Scientist: The surface this nanobody covers on the putative Rz1 protein is a proline-rich loop and neighboring helices, with hydrophobic side chains set among glutamates.

The target is MLKVLTMCALSVAVSSCGNRVETRLAFPPVTDLQVDPEPPYPVEALEPGEAGAEAERKWHDEILAWGRKGWRQNARVCRWAVDLGLEVPQGYCGHE

The starting binder is QVQLVESGGGLVQAGDSLRLSCAASGRTDKNITEGWFRQAPGKERERVASIRTSNGYTDYADSVKGRFTISRDNAKRTLYLQMNTLKPEDTAVYYCAASYPSKPAYWGQGTQVTVSS

Predicted structure:
Amino acid sequence: MLKVLTMCALSVAVSSCGNRVETRLAFPPVTDLQVDPEPPYPVEALEPGEAGAEAERKWHDEILAWGRKGWRQNARVCRWAVDLGLEVPQGYCGHE
Amino acid sequence: QVQLVESGGGLVQAGDSLRLSCAASGRTDKNITEGWFRQAPGKERERVASIRTSNGYTDYADSVKGRFTISRDNAKRTLYLQMNTLKPEDTAVYYCAASYPSKPAYWGQGTQVTVSS
């Protein structure tokens, strides 16, 4: 029978391809590891009246932005790990 | 917890200068906001000046811009208010305040500044 030997030989040759070890990529991008400090509660918010209320609203917006940035960084680190071969359920690293 | 102690108040004449100090002890953090407030008899406490320690951003009430300067010595944990060209309307008890992450705010007990004409 004419071609069975060739098929087995090709299967053996493919299985003998080299070992791929990518140990040099042990760290995610450094900018995704930087942790911004929590925005401090502003002393301006201690002023009575609308001036204090406005300062508190601005601080609330800063807290939300700080939190979103932190979780976006975490999502990028998650995707970096998936790119290196970590297997997780679909959507595990969040959307984007 | 944090304790704040003001010093440097006193009786001066209009046009004089004074420098207030506020020494902090206890819990430390590099990302706080600090400020000076004042309260004259019969009036609400008002903000005079503020500083954010992380970036040095400062802000001043309009009534003191150009005359007062807030600064901080981070190594000594001491907040300053340099008050130049003092006016009788600057007469008040001056308080330092500090706000820490996750919101406990701390107040000093106040120092009297009296400016006579």

Colleague: Structures and binding effects alike are computed, and none has been measured. Numbering is sequential along each chain, rather than by an antibody scheme.

Scientist: Evaluate a binder mutant with serine in place of Gly35, threonine in place of Ser50 and leucine in place of Tyr100.

Colleague: Predicted affinity falls sharply. Gly35 in CDR1 and Tyr100 in CDR3 originally graze the target, while Ser50 in CDR2 hydrogen-bonds to target Glu44. The mutant has no reliable placement, and no single swap can be blamed.

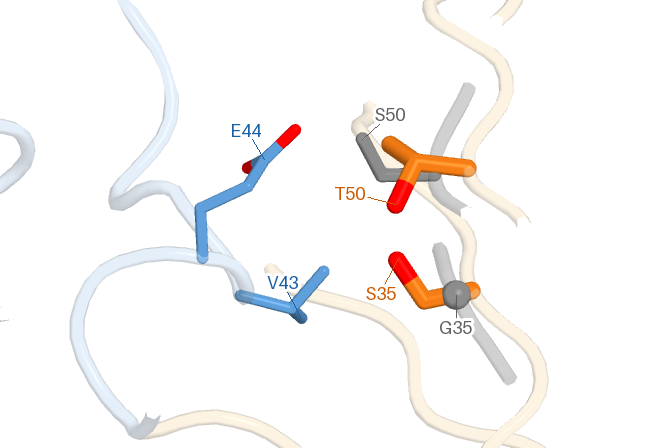
Threonine in place of Ser50 and serine in place of Gly35 near target Val43 and Glu44, with old side chains gray, new ones orange and target residues blue. Throughout, dashed lines are the polar contacts of just the one model drawn; the text follows the consensus of the predictions, so the two can differ.

Scientist: Does glycine in place of Ser99 make a weaker or stronger partner?

Colleague: Stronger, by prediction, so it becomes the running best. This CDR3 serine's hydrogen bond to the backbone of target Tyr41 goes, as does binder Arg52's contact with target Pro40. In exchange, binder Tyr100 pairs backbone to backbone with Tyr41, and binder Pro101 settles against target Glu38 and Pro40. Losing the side chain may let the loop lie closer.

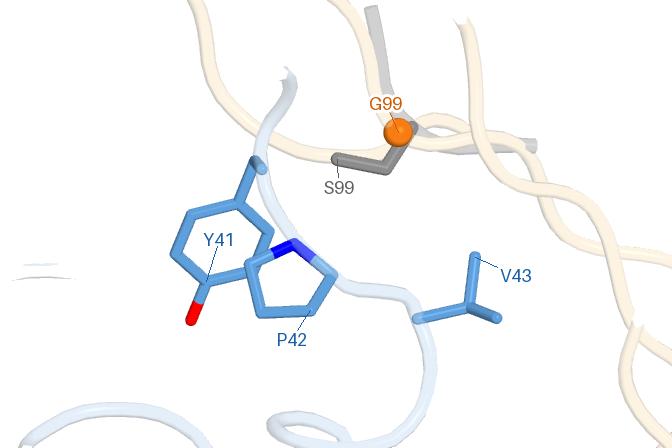
Glycine in place of Ser99, near target Tyr41, Pro42 and Val43.

Scientist: Does tyrosine in place of Pro101 strengthen binding?

Colleague: No, modelled binding weakens. Tyrosine keeps contact with target Glu38 but loses Pro40, which proline's compact ring may fit better. Binder Lys103 gains contacts with target Tyr41 and Glu56, apparently too little compensation.

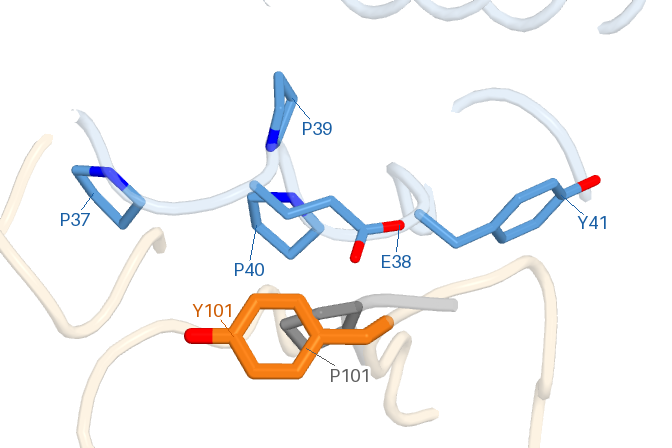
Tyrosine in place of Pro101, beside target Pro37 through Tyr41.

Scientist: True or false: arginine in place of Lys30 would favor binding.

Colleague: False; predicted binding is about the same. Neither side chain at this CDR1 position holds a lasting target contact, and lysine stays.

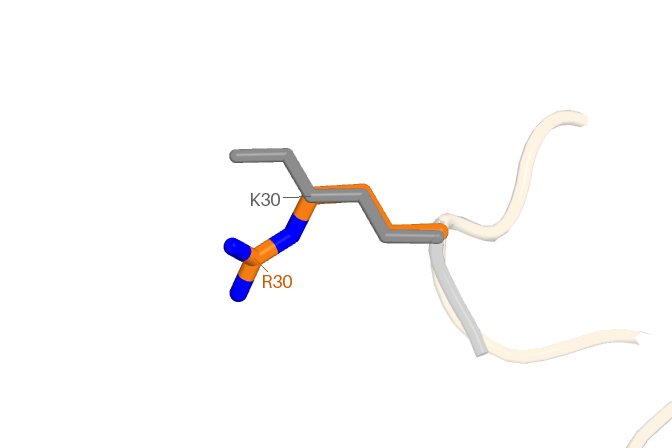
Arginine in place of Lys30, with no target residue near enough to draw.

Scientist: Evaluate valine in place of Ile32, glutamine in place of Gly99 and threonine in place of Ala105.

Colleague: Computed affinity drops steeply, with no dependable pose. In the running best, Ile32 in CDR1 brushes target Pro40, and Ala105 in CDR3 rests against target Tyr41 and Leu46. Glutamine may crowd the space glycine leaves, though its effect isn't isolated.

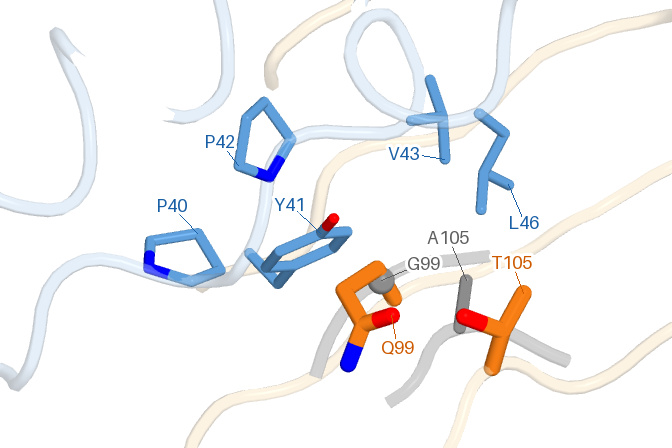
Glutamine in place of Gly99 and threonine in place of Ala105, near target Tyr41 and Leu46.

Scientist: Is the binder weaker or stronger with threonine in place of Arg52, valine in place of Gly99 and isoleucine in place of Tyr100?

Colleague: Far weaker, the prediction suggests, and its placement is uncertain. Adjacent branched residues might distort the backbone pairing with target Tyr41, and threonine in CDR2 lacks arginine's charge for this acidic surface.

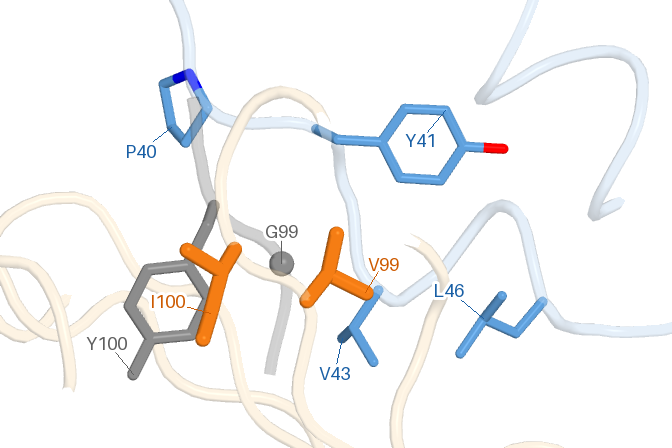
Valine in place of Gly99 and isoleucine in place of Tyr100, near target Pro40 and Tyr41.

Scientist: Do histidine in place of Ser50, lysine in place of Ser102 and leucine in place of Ala105 strengthen binding?

Colleague: No, binding is expected to be much weaker. The two serines normally hydrogen-bond to target Glu44 and Glu38, respectively. All three replacements are bulkier, but without a trustworthy pose, crowding is only a guess.

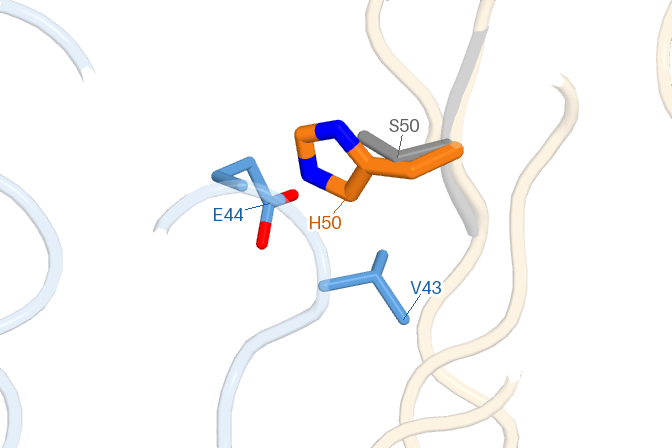
Histidine in place of Ser50, overlaid on the earlier pose near target Val43 and Glu44.

Scientist: True or false: tyrosine in place of Asn31, valine in place of Thr33 and isoleucine in place of Ala105 would favor binding.

Colleague: False; they are predicted to disfavor it, and the pose shifts. In CDR1, position 31 lets go of target Pro37, Glu38 and Pro40, while valine lacks the hydroxyl that probably bonds threonine to the backbone of target Tyr41 and Val43. Isoleucine keeps target Leu46 but loses Tyr41, and binder Ser50 loses its hydrogen bond.

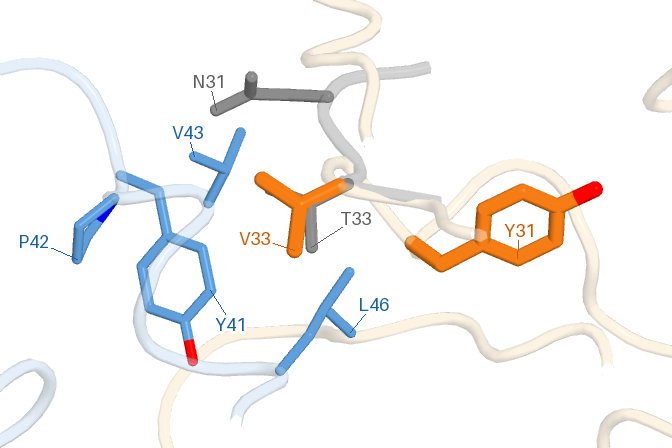
Valine in place of Thr33 and tyrosine in place of Asn31, with target Tyr41 and Val43 and the old binder overlaid on the new pose.

Scientist: Evaluate methionine in place of Glu34, histidine in place of Gly99 and leucine in place of Ala105.

Colleague: Predicted affinity decreases greatly, and no convincing complex emerges. Glu34 in CDR1 only skims target Val43 beforehand. Enlarging both small residues beside target Tyr41 could obstruct CDR3.

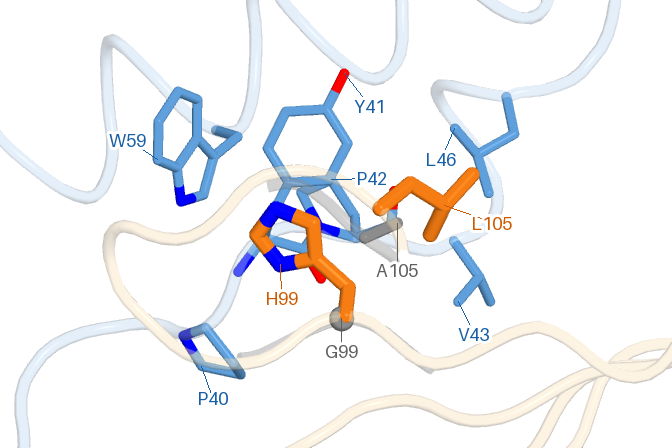
Histidine in place of Gly99 and leucine in place of Ala105, overlaid on the earlier pose near target Tyr41, Leu46 and Trp59.

Scientist: Is the mutant with aspartate in place of Gly35 weaker or stronger?

Colleague: Much weaker in the model, with no settled pose. Glycine lightly touches target Val43, so aspartate probably brings bulk and charge into a tight, hydrophobic spot.

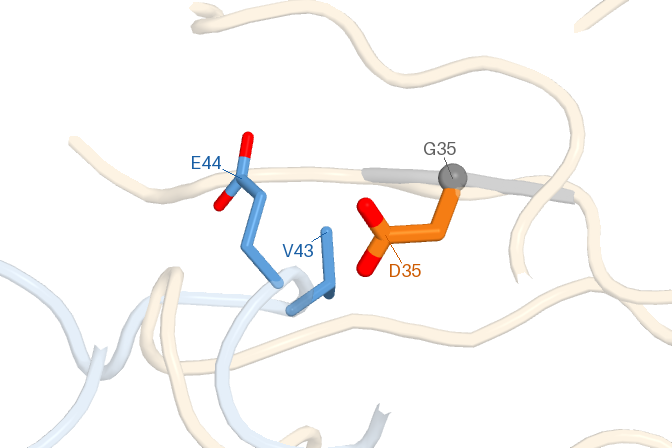
Aspartate in place of Gly35, overlaid on the earlier pose near target Val43 and Glu44.

Scientist: Does isoleucine in place of Tyr100, alone, strengthen binding?

Colleague: No, computed binding gets weaker. The backbone bond with target Tyr41 survives, but binder Ser102 loses its backbone bond to target Glu38. Tyrosine may help shape the loop.

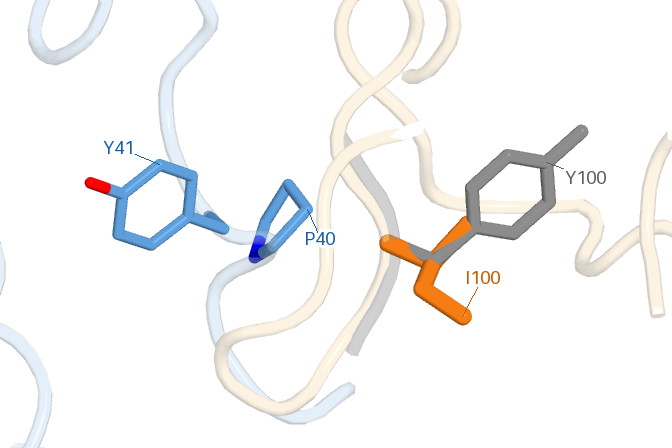
Isoleucine in place of Tyr100, near target Pro40 and Tyr41.

Scientist: True or false: histidine in place of Asn31, valine in place of Ser102 and isoleucine in place of Ala105 would favor binding.

Colleague: False; the prediction strongly disfavors them. Histidine keeps target Pro37 but loses Pro40 and the bond to Glu38's backbone. Valine cannot make serine's side-chain bond to Glu38, while isoleucine retains alanine's partners. The lost contacts plausibly contribute.

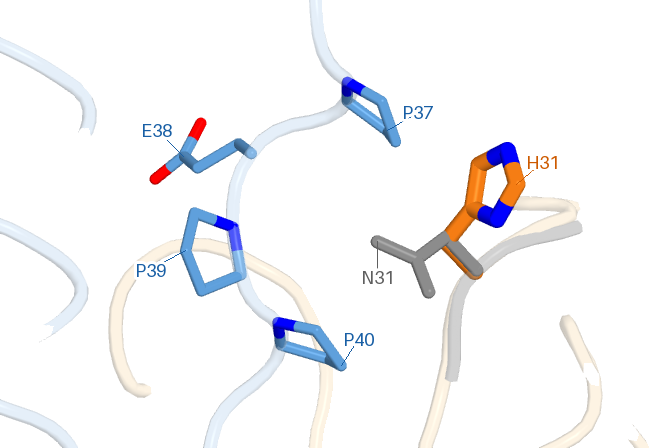
Histidine in place of Asn31, beside target Pro37 through Pro40.

Scientist: Evaluate aspartate in place of Glu34, tyrosine in place of Gly35 and aspartate in place of Tyr100.

Colleague: Modelled affinity plunges, leaving the new contacts uncertain. A ring at position 35 may not fit beside target Val43, and changing Tyr100 could reshape the loop beside target Tyr41.

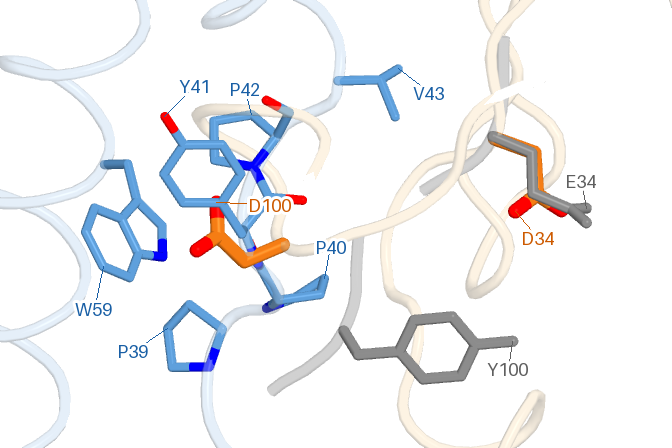
Aspartates in place of Tyr100 and Glu34, overlaid on the earlier pose near target Tyr41 and Val43.

Scientist: Is the binder weaker or stronger with leucine in place of Asn31, valine in place of Ser50 and arginine in place of Tyr100?

Colleague: Far weaker, by prediction, and it cannot be placed reliably. Leucine and valine have no polar groups to replace the hydrogen bonds to target Glu38 and Glu44, which may be part of the cost.

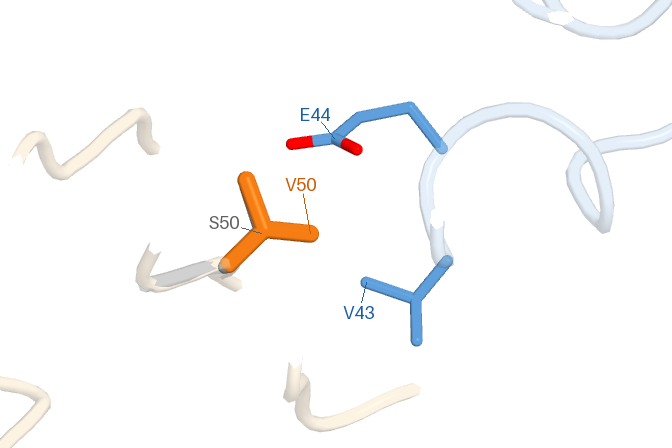
Valine in place of Ser50, overlaid on the earlier pose near target Val43 and Glu44.

Scientist: Does leucine in place of Ile32 strengthen binding?

Colleague: No, computed binding is far weaker, with no dependable pose. Isoleucine's faint contact with target Pro40 doesn't explain that; its shape may support CDR1.

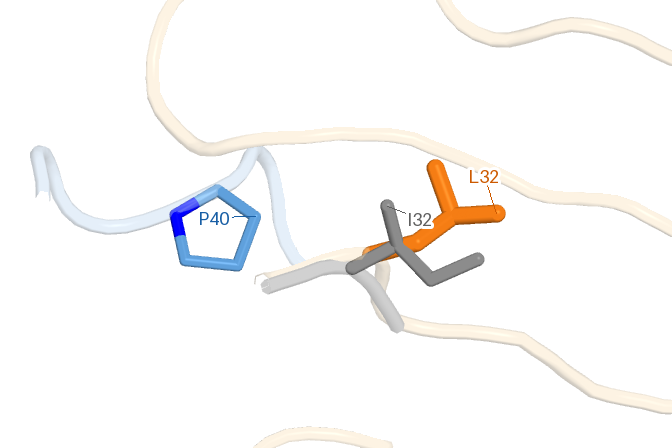
Leucine in place of Ile32, overlaid on the earlier pose near target Pro40.

Scientist: True or false: arginine in place of Lys30, aspartate in place of Asn31 and serine in place of Thr33 would favor binding.

Colleague: True, by prediction, and all three join the running best. Arg30 now bonds to the backbone of target Val35 and leans on Pro37. Binder Asp31 and Ser33 keep their proline contacts, though the bonds to the backbone of target Glu38 and Tyr41 go. Binder Arg52 regains target Pro40, and binder Lys103 meets target Tyr41 and forms a salt bridge with Glu56. Since arginine alone changes little, its new neighbors may help position it.

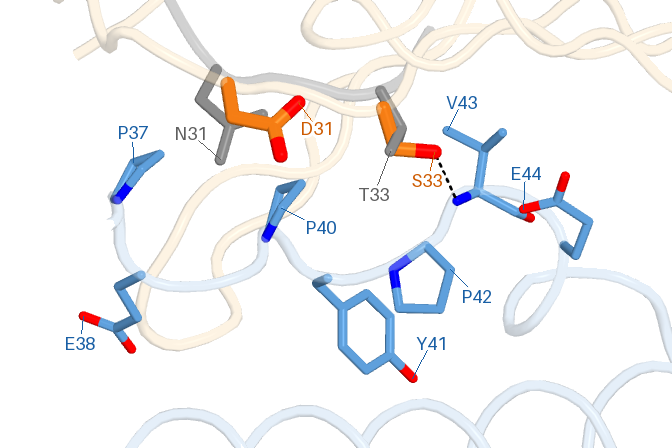
Serine in place of Thr33 and aspartate in place of Asn31, near target Pro37, Pro40, Pro42 and Val43.

Scientist: Evaluate threonine in place of Ser33, methionine in place of Glu34 and arginine in place of Lys103.

Colleague: Predicted affinity decreases sharply. Threonine recovers its earlier contacts, methionine only grazes target Val43, and arginine keeps target Glu56 and Trp59 but loses Tyr41. Binder Arg30 also releases its partners, and Ser102 loses a bond to target Glu38, suggesting both loops are disturbed.

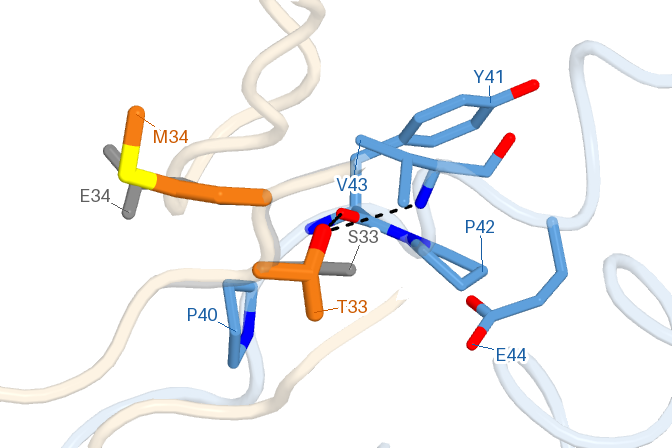
Threonine in place of Ser33 and methionine in place of Glu34, beside target Pro40 through Glu44.

Scientist: Is the binder weaker or stronger with alanine in place of Ser54, glutamate in place of Ser102 and arginine in place of Pro104?

Colleague: Stronger in the model, so all three carry forward. The contacts don't explain why: position 54 in CDR2 still has no steady partner, position 104 still skims target Tyr41, and Glu102 keeps only its backbone bond to target Glu38.

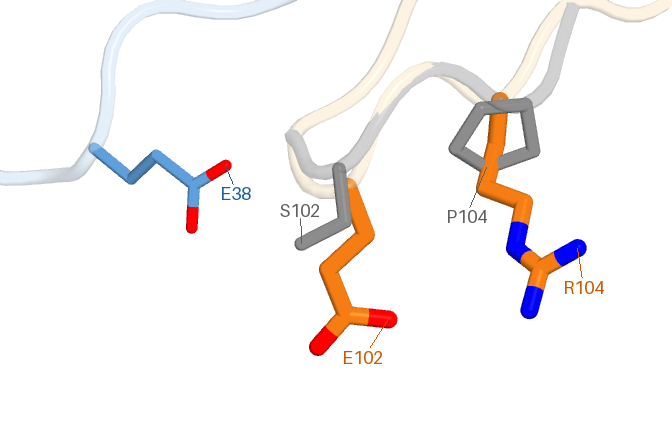
Glutamate in place of Ser102 and arginine in place of Pro104, with target Glu38.

Scientist: Do valine in place of Arg30, leucine in place of Asp31 and histidine in place of Pro101 strengthen binding?

Colleague: No, predicted binding weakens. Valine misses arginine's partners, and both leucine and histidine lose target Pro40, as do binder Ser33 and Arg52. Arg52's salt bridge moves from target Glu62 to Glu44. Looser packing around Pro40 may be responsible.

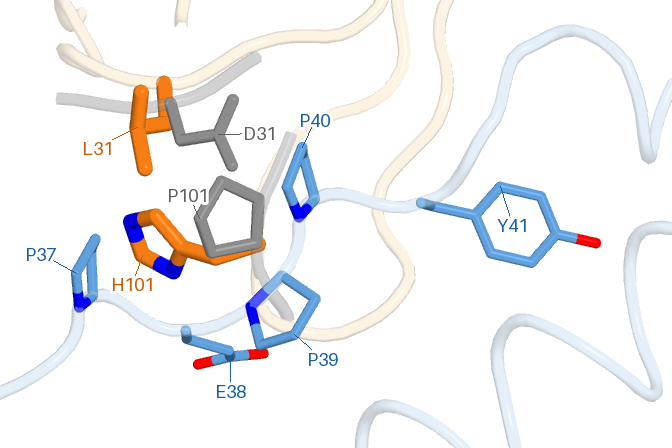
Histidine in place of Pro101 and leucine in place of Asp31, beside target Pro37 through Tyr41.

Scientist: Which design is best overall?

Colleague: The one carrying Arg30, Asp31, Ser33, Ala54, Gly99, Glu102 and Arg104, predicted to bind far better than the start, with a confidently modelled interface.

Its sequence is QVQLVESGGGLVQAGDSLRLSCAASGRTDRDISEGWFRQAPGKERERVASIRTANGYTDYADSVKGRFTISRDNAKRTLYLQMNTLKPEDTAVYYCAAGYPEKRAYWGQGTQVTVSS

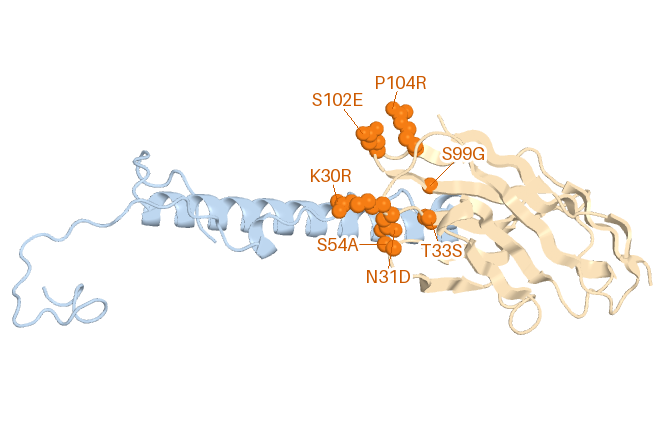
The final complex, with the target pale blue, the binder pale orange and side chains that differ from the start as orange spheres.

Scientist: What does this target want from a binder?

Colleague: The predictions favor a close fit along its proline-rich loop. Binder Arg30 reaches target Val35, compact Asp31, Ser33 and Pro101 cover the prolines, and the backbones of binder Tyr100 and Glu102 bond to target Tyr41 and Glu38. Hydrophobic binder Phe37, Ala105 and Trp107 cover target Leu46. Positive binder Arg47, Arg52 and Lys103 pair with target Glu47, Glu62 and Glu56, while binder Ser50 offers a hydroxyl to target Glu44.

On the binder, they also favor keeping Gly35, Gly99, Ile32 and Tyr100, and avoiding a large ring at 101. Bulk at 31, 50 and 105 looks unfavorable too, though that evidence comes only from combined swaps.